Q: The target is an XRE family transcriptional regulator from Pseudomonadota: MKQMTDGKIAHITPADGNIFADLGVAADEAQQLKQQAEQEAAQLLNLKRQLMNEIAGWIDEHHLKQAEVARRLHISRPRVSDVVNQKTSKFTLDALVLMLARLGKPVTLQVG

The starting binder is an antibody Fv: VH: QVQLQESGPGLVKPSETLSLTCTVSGFSGTFTWDHWVRQAPGKGLEWLGVIVDGDDPNYNTPFTSRLTISVDTSKNQFSLKLSSVTAADTAVYYCARKDVFTDPHWGQGTLVTVSS VL: EIVLTQSPDFQSVTPKEKVTITCRASQSVDEDLHWYQQKPDQSPKLLIKHASTLVSGIPSRFSGSGSGTDFTLTINSLEAEDAATYYCQQDSSKIWTFGQGTKLEIK

In silico complex, binder last:
């Protein structure tokens, strides 16, 4: 009797013998490392954005014009615009923390 | 809710000045970025300029000699003047405003045709 | 002066397929690259800000990635209402620059 389960089932029945697993191991590891690095970079950017949002909120609450903010924060007018427009690459965390301190909003750290 | 509406003549003769006003409703702040953008028929978006906080204009380089952007804060309006127009200035003109916490709000656009 | 170049200029796509649009900047714009959708006779609509942040109210089938000079907009499962022109836009230098646009049509 012809094998109607035909070698197609028996040949590929060992799902645990998946040839793609061997070929994909290095690619899977590379993809996981890429995702982890992206998550870490996103976390840093999110921290900067949170601090920049606090500065922007203070500016909005006090209805200050750009020049007055610049004088208060000891930064240039373009940097004030950069804070509000979330130009994260223009600032270090150090600078943002200092700006918040100058606004009377000291930053404290919590490490999870 | 913030709304922007462009107004002004839809037809302008060559060599004259194109003048548009953007009226903003539902907004009460003073710290703003007020932009003008245009789009020629069948073409892409072209940024013209911005006025920051009502008194700090920046213009796209090809337009620096012909473009003026200004603000009337008492009417919650900002304006565009483009001098010495030609047929190449025929476009839909958009205004857009960003404030401290919002993404830009756009007007619906107004077509200005430059023709004799 | 920063130039943004999109690819492709035009694409006709079958519904439910994945669409990828690229934007290349002539110099680094960091993450200050944004994506707009524009339908005929409508104002541009912001989809993605700062390269990868989805704007509130935009369907999750839209996503963005990249930094520096190379950016990608992805539509994971195209819907009929996604037929539009898409623009990348940068604001890293205080001015706005738009890419030339990518027109997306449904087959």
């Amino acid at each position: 009797m012809k094998q109607m389960t035909d070698g197609k089932i028996a040949h590929i029945t060992p799902a645990d013998g998946n040839i793609f697993a061997d070929l994909g191991v290095a690619a899977d590891e590379a993809q996981q490392l890429k995702q982890q690095a992206e998550q870490e970079a996103a976390q840093l950017l999110n921290l900067k954005r949170q601090l920049m949002n606090e500065i922007a909120g203070w500016i909005d609450e006090h209805h200050l014009k750009q020049a007055e903010v610049a004088r208060r924060l000891h930064i240039s007018r373009p940097r004030v615009s950069d804070v509000v427009n979330q130009k994260t690459s223009k600032f270090t965390l150090d600078a943002l923390v200092l700006m918040l301190a100058r606004l009377g909003k000291p930053v404290t750290l919590q490490v999870g | 809710q913030v709304q922007l509406q462009e107004s002004g003549p839809g037809l302008v003769k060559p060599s004259e000045t194109l003048s548009l006003t953007c009226t903003v409703s539902g907004f009460s702040g003073t710290f703003t970025w007020d932009h003008w953008v245009r789009q020629a028929p069948g073409k892409g978006l072209e940024w013209l300029g911005v006025i920051v906080d009502g008194d700090d204009p920046n213009y796209n380089t090809p337009f620096t000699s012909r473009l003026t952007i200004s603000v009337d804060t008492s009417k919650n309006q900002f304006s565009l003047k483009l001098s010495s127009v030609t047929a190449a200035d025929t476009a839909v003109y958009y205004c857009a405003r960003k404030d401290v916490f919002t993404d830009p709000h756009w007007g619906q656009g107004t077509l200005v045709t430059v023709s004799s | 002066e920063i130039v943004l170049t999109q690819s492709p200029d035009f694409q006709s796509v079958t519904p439910k397929e994945k669409v990828t649009i690229t934007c290349r900047a002539s110099q680094s714009v960091d993450e200050d690259l944004h994506w707009y959708q524009q339908k005929p006779d409508q104002s541009p609509k912001l989809l993605i800000k700062h390269a990868s942040t989805l704007v509130s109210g935009i369907p999750s089938r839209f996503s963005g990635s990249g930094s520096g000079t190379d950016f990608t907009l992805t539509i994971n499962s195209l819907e009929a209402e996604d037929a539009a022109t898409y623009y990348c836009q940068q604001d890293s230098s205080k001015i706005w620059t738009f890419g030339q646009g990518t027109k997306l049509e449904i087959k």

Where do they meet?

A: The heavy chain covers a largely helical surface including target Ala56, Ile59, Gln66, Val80, Ser81 and Val84. The light chain meets target Leu45 and the stretch from Gln86 to Ser89. Every structure and binding effect here is predicted by computation, not measured. Binder residues are labelled heavy or light, and numbering runs sequentially along each chain.

Q: The first trial is light D91Q, at an aspartate that forms a salt bridge with target Lys87. What happens?

A: Predicted affinity decreases sharply, and the binder cannot be placed with confidence. Glutamine is longer and neutral, so it probably matches the lysine in neither reach nor charge.

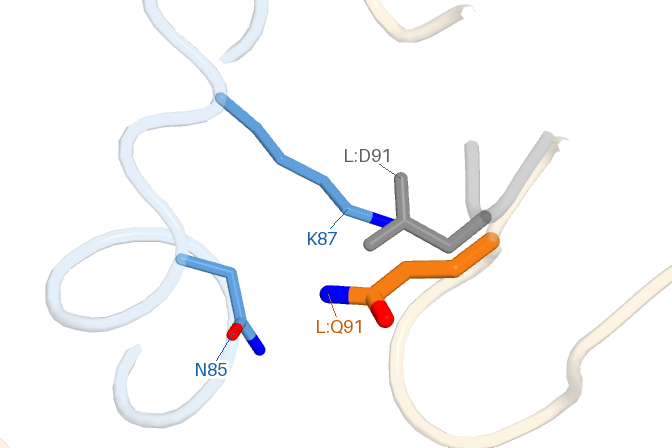
Light D91Q is shown near target Asn85 and Lys87, with the old side chain gray, the new one orange and target residues blue. In every panel, a dashed line is a polar contact in that particular model; the description keeps to bonds found in a majority of the models.

Q: Heavy Asp53 pairs with target Lys65, lies against Gln66 and hydrogen-bonds to its backbone. What about heavy D53H?

A: Computed binding goes far down. No reliable arrangement emerges, but a bulkier, mostly neutral ring seems unlikely to reproduce the carboxylate's polar contacts.

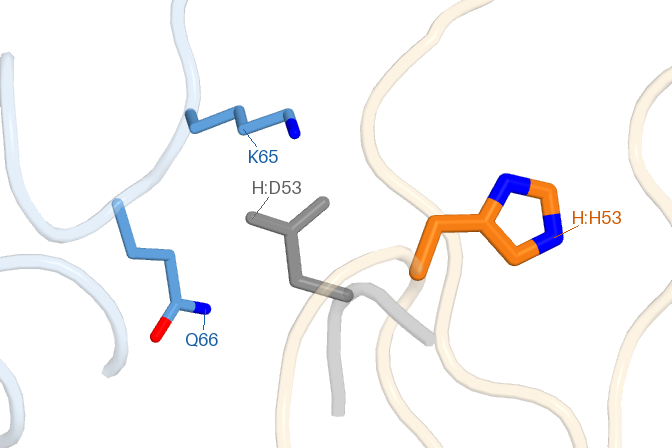
Heavy D53H is shown beside target Lys65 and Gln66.

Q: Light Thr53 has no consistent partner on the target. How does light T53L fare?

A: The modelled interface improves, making this the running best. The leucine rests against target Arg49, probably using the hydrocarbon stretch of that long side chain. The gain comes even though heavy Asp55 loses its salt bridge to target Arg77.

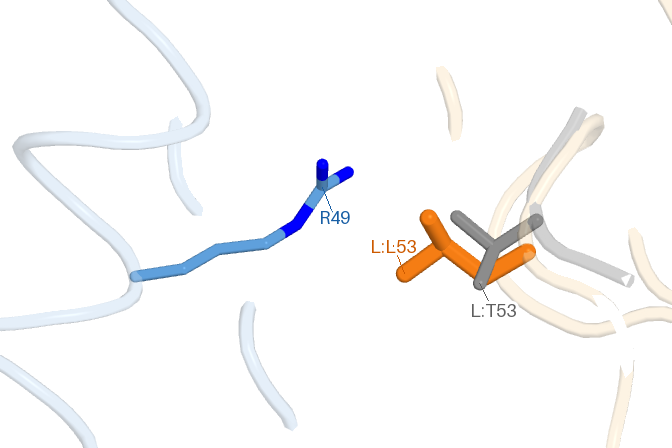
Light T53L appears with target Arg49.

Q: Heavy Thr30 only grazes target His63 and Leu64. What does heavy T30I do?

A: It underperforms the running best in silico. Isoleucine contacts target His63 and Lys65, while heavy Asp53 loses its packing against Lys65. The extra bulk may disturb that neighboring contact.

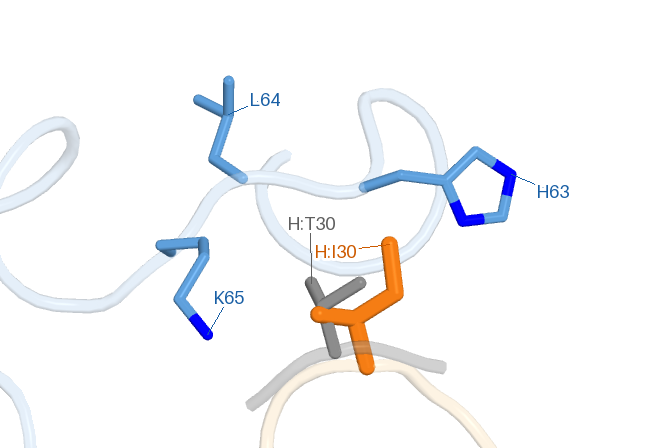
Heavy T30I is drawn with target His63, Leu64 and Lys65.

Q: Light Asp91 now holds target Lys87 through both a backbone hydrogen bond and the salt bridge. What about light D91Y?

A: The modelled interface deteriorates severely, with no trustworthy placement of the binder. A large, uncharged ring probably cannot stand in for a compact acid here.

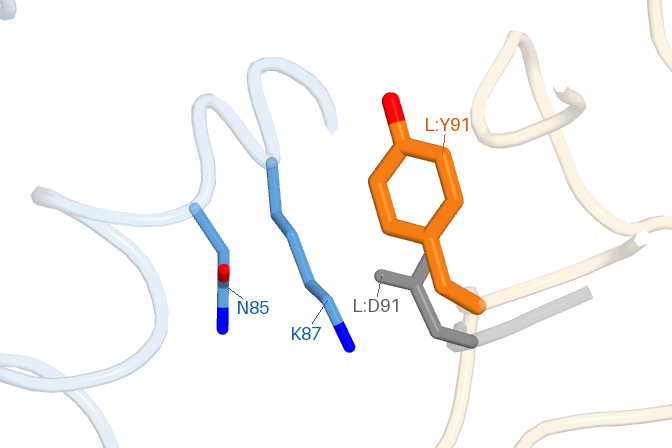
Light D91Y is shown near target Asn85 and Lys87.

Q: Heavy Asp53 currently lies against target Lys65 and Gln66, still bonding to the latter's backbone. And heavy D53L?

A: Predicted affinity decreases steeply, and the binding geometry is uncertain. Leucine branches like aspartate but its side chain cannot hydrogen-bond, suggesting that shape alone is insufficient.

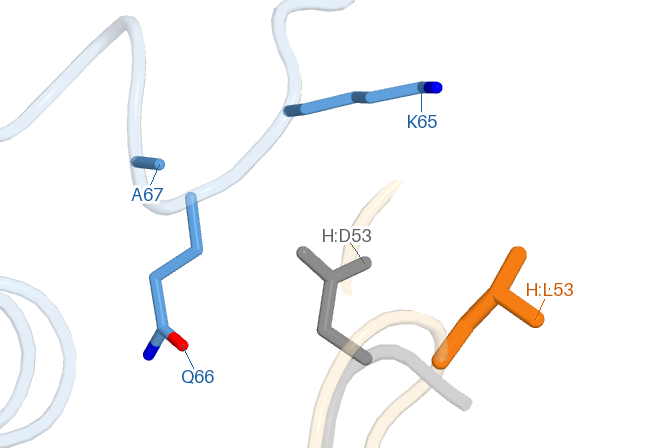
Heavy D53L appears beside target Lys65, Gln66 and Ala67.

Q: Heavy Trp33 hydrogen-bonds to target Ser81 and presses against it and Val84. What follows from heavy W33F?

A: Computed binding goes up, and the substitution joins light T53L in the running best. Phenylalanine gives up the hydrogen bond but covers target Ser81, Val84 and Asn85. Heavy Asp55 regains its bridge to target Arg77, and heavy Lys98 replaces heavy Val100 against target Val84. The smaller ring may let the surrounding loops settle more comfortably.

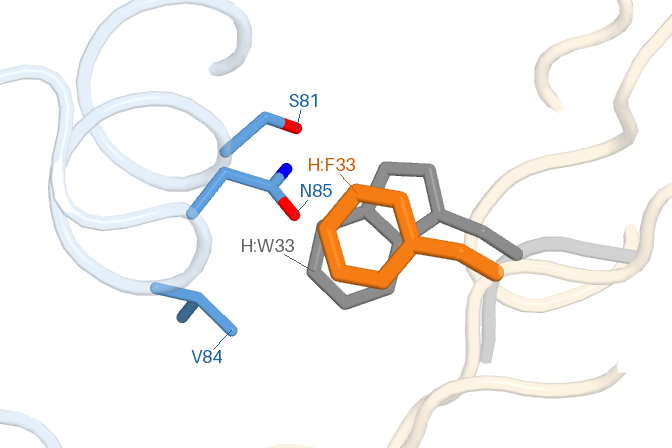
Heavy W33F is drawn with target Ser81, Val84 and Asn85.

Q: Light Asp91 still has both links to target Lys87. How does light D91E compare?

A: It underperforms in silico by a wide margin. The binder shifts, and the glutamate meets target Asn85 instead. Heavy Thr30 loses a hydrogen bond to the backbone of target His63, heavy Asp55 its salt bridge, and heavy Lys98 its packing against target Val84. With charge unchanged, the added length is the likely problem.

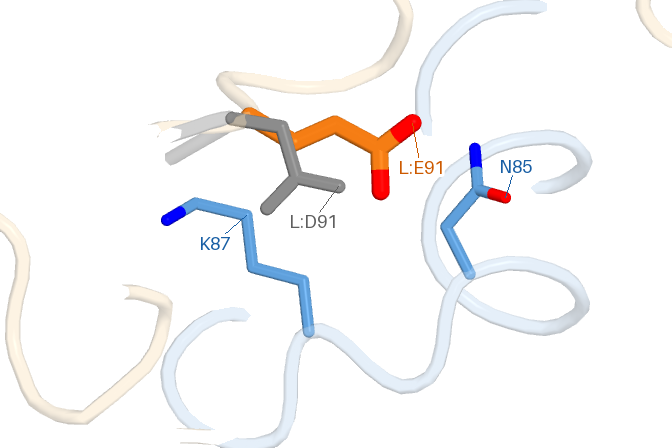
Light D91E appears near target Asn85 and Lys87.

Q: Heavy Val52 brushes target Gln66 and Ser81. What does heavy V52Y bring?

A: Computed binding goes down. Tyrosine leans on target Ser81, but heavy Thr30 loses its hydrogen bond to the backbone of target His63. Accommodating the ring may nudge the adjacent loop.

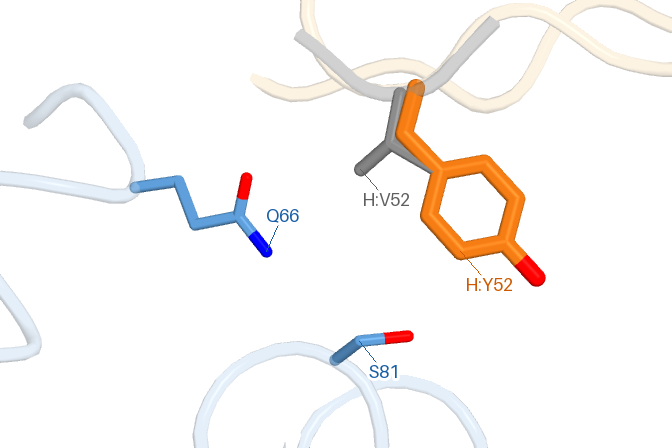
Heavy V52Y is shown with target Gln66 and Ser81.

Q: Heavy Phe101 lies across target Ala56, Gly57 and Asp60. What about heavy F101T?

A: Predicted affinity increases, and this substitution is carried forward too. Threonine keeps contact with target Ala56 and Asp60, while heavy Val100 returns to target Val84. A small polar group may suit the acidic neighbor and let the loop approach the helix more closely.

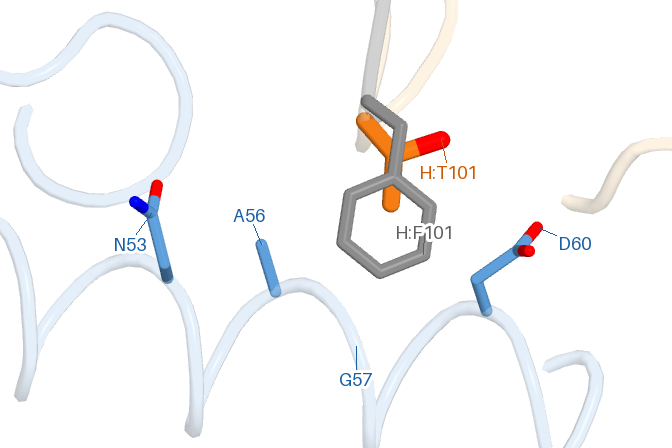
Heavy F101T appears with target Asn53, Ala56, Gly57 and Asp60.

Q: Heavy Phe33 now sits against target Ser81 and Val84. How does heavy F33L do?

A: The modelled interface deteriorates. Leucine only skims target Ser81, Val84 and Asn85, and heavy Asp53 loses its packing and hydrogen bond at target Lys65 and Gln66. Light Asp32 gains a salt bridge to target Lys87 and light Lys94 reaches target Ser81, without compensating. Leucine probably fills this space less well than a flat ring.

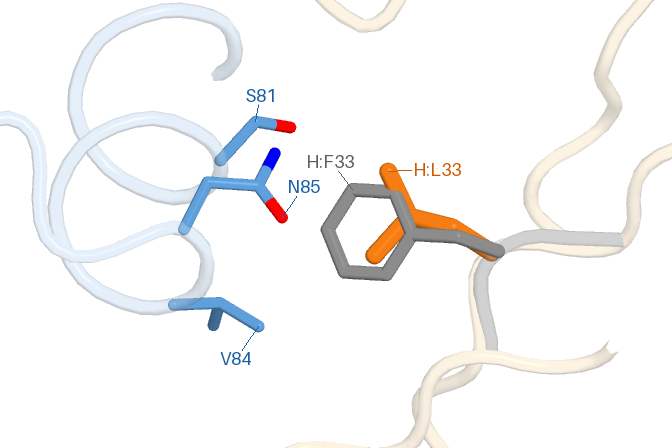
Heavy F33L is drawn beside target Ser81, Val84 and Asn85.

Q: Light Asp32 rests against target Lys87. What happens with light D32W?

A: Computed binding goes down drastically, leaving no dependable model of the complex. Tryptophan removes a negative charge near the lysine and may crowd the target loop.

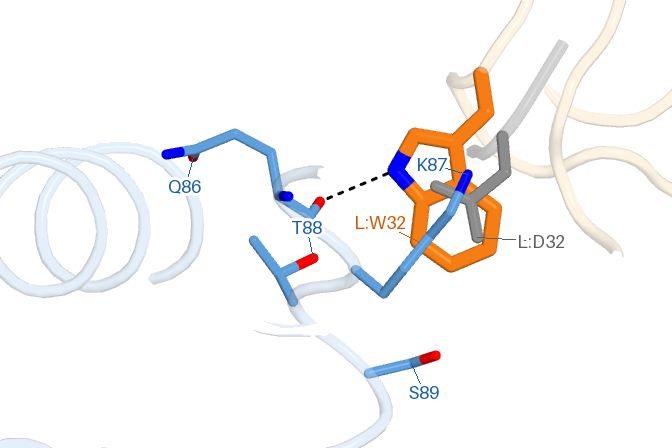
Light D32W is shown with target Gln86, Lys87, Thr88 and Ser89.

Q: Heavy Asp99 makes only glancing contact with target Val84. And heavy D99G?

A: Predicted affinity is about the same, so the running best stands. Glycine is similarly peripheral. Heavy Thr101 gains a hydrogen bond to target Asp60 while heavy Lys98 loses its packing against target Val84, perhaps an even trade.

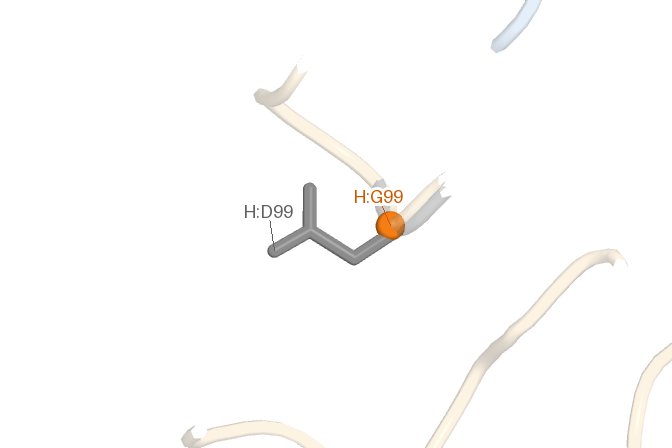
Heavy D99G is shown with no target residue close enough to draw.

Q: Heavy Thr30 now leans on target His63. What does heavy T30L change?

A: Predicted affinity decreases. Leucine touches the same histidine, so the contacts offer no explanation, though the isoleucine result also suggests that bulk is unwelcome.

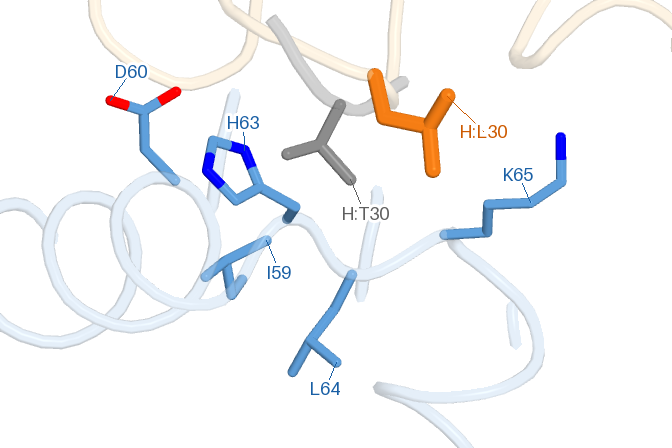
Heavy T30L appears among target Ile59, Asp60, His63, Leu64 and Lys65.

Q: Light Trp96 makes no lasting contact with the target. How about light W96H?

A: Computed binding holds roughly level, and the substitution is not kept. Histidine finds no regular partner either. Heavy Lys98 loses its packing against target Val84 and Asn85 at no evident cost.

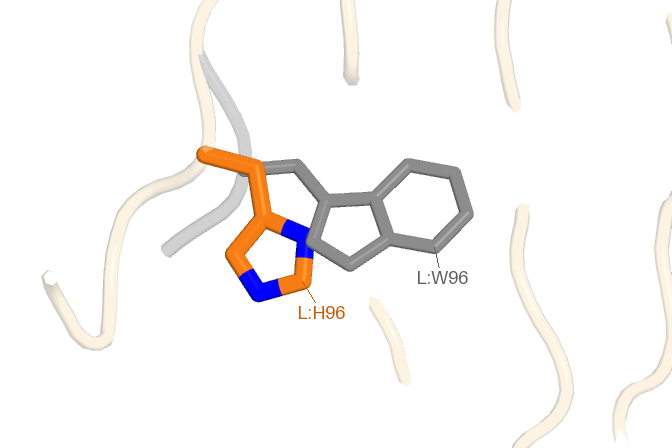
Light W96H appears with no target residue near enough to include.

Q: Heavy Asp56 just reaches target Arg77. What comes of heavy D56E?

A: It roughly ties in silico, so aspartate stays. Glutamate grazes target Gln66 instead, and neither marginal contact seems to matter much.

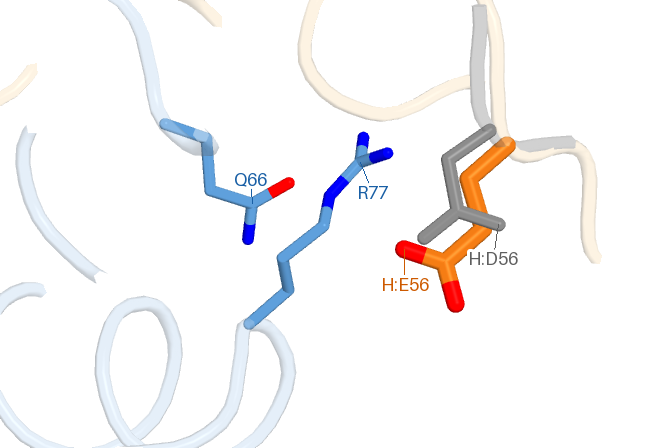
Heavy D56E is drawn with target Gln66 and Arg77.

Q: With heavy Thr30 still against target His63, what does heavy T30A do?

A: The modelled interface is about as good as before, and threonine is retained. Alanine nestles against target Ile59, His63 and Leu64, and light Asp32 gains a salt bridge to target Lys87. Small size appears to matter more here than the hydroxyl.

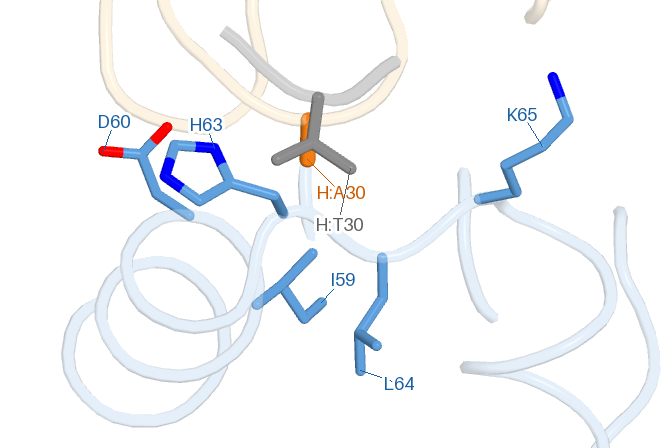
Heavy T30A is shown among target Ile59, Asp60, His63, Leu64 and Lys65.

Q: Light Asp30 touches and hydrogen-bonds to target Ser89. What about light D30H?

A: Predicted affinity hardly moves, leaving the running best in place. Histidine touches the serine without the hydrogen bond. Light Asp91 also loses its salt bridge to target Lys87, which suggests that this bridge alone does not explain that aspartate's importance.

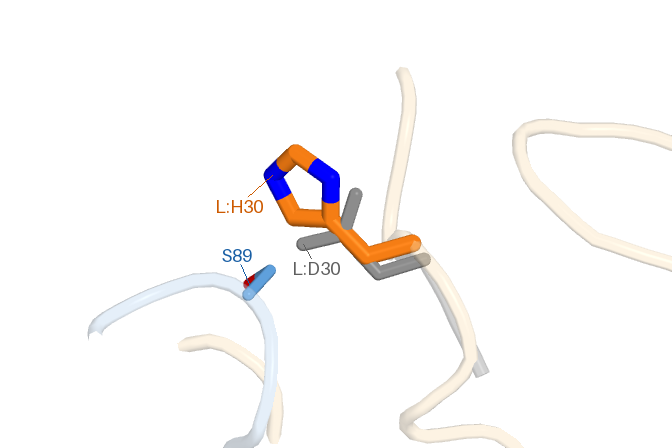
Light D30H appears beside target Ser89.

Q: Which design is best overall?

A: Light T53L + heavy W33F + heavy F101T, which far outperforms the start in silico: VH: QVQLQESGPGLVKPSETLSLTCTVSGFSGTFTFDHWVRQAPGKGLEWLGVIVDGDDPNYNTPFTSRLTISVDTSKNQFSLKLSSVTAADTAVYYCARKDVTTDPHWGQGTLVTVSS VL: EIVLTQSPDFQSVTPKEKVTITCRASQSVDEDLHWYQQKPDQSPKLLIKHASLLVSGIPSRFSGSGSGTDFTLTINSLEAEDAATYYCQQDSSKIWTFGQGTKLEIK

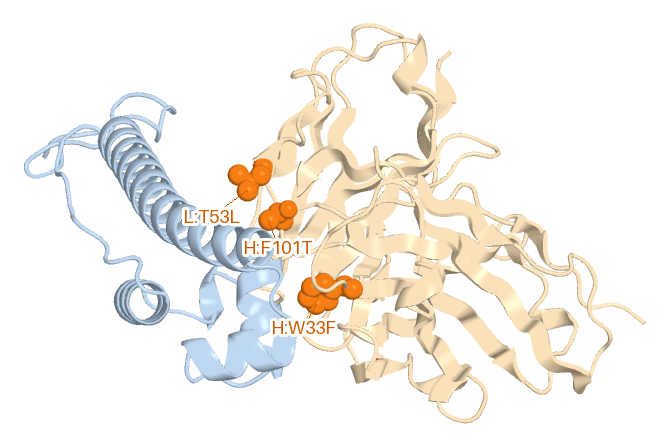
The whole final complex shows the target in pale blue and the binder in pale orange, with side chains that differ from the start as orange spheres.

Q: What does this target want from a binder?

A: The predictions favor short acidic side chains facing its lysines: heavy Asp53 at target Lys65 and Gln66, and light Asp91 and light Asp32 at target Lys87. Every replacement tried at these positions sharply lowers predicted affinity, even glutamate at light 91.

Along the helices, they favor carefully sized packing groups. Heavy 33 does best with phenylalanine over target Ser81 and Val84, heavy 101 with threonine beside target Ala56 and Asp60, and light 53 with leucine against target Arg49. Heavy Phe31 and heavy Val100 add hydrophobic contacts around target Ile59, though no trial tests them.

The predictions argue against added bulk at heavy 30, heavy 52 and light 32, and against removing the ring at heavy 33. A new contact can come at a neighbor's expense, so each side chain is best judged by how the whole modelled interface responds.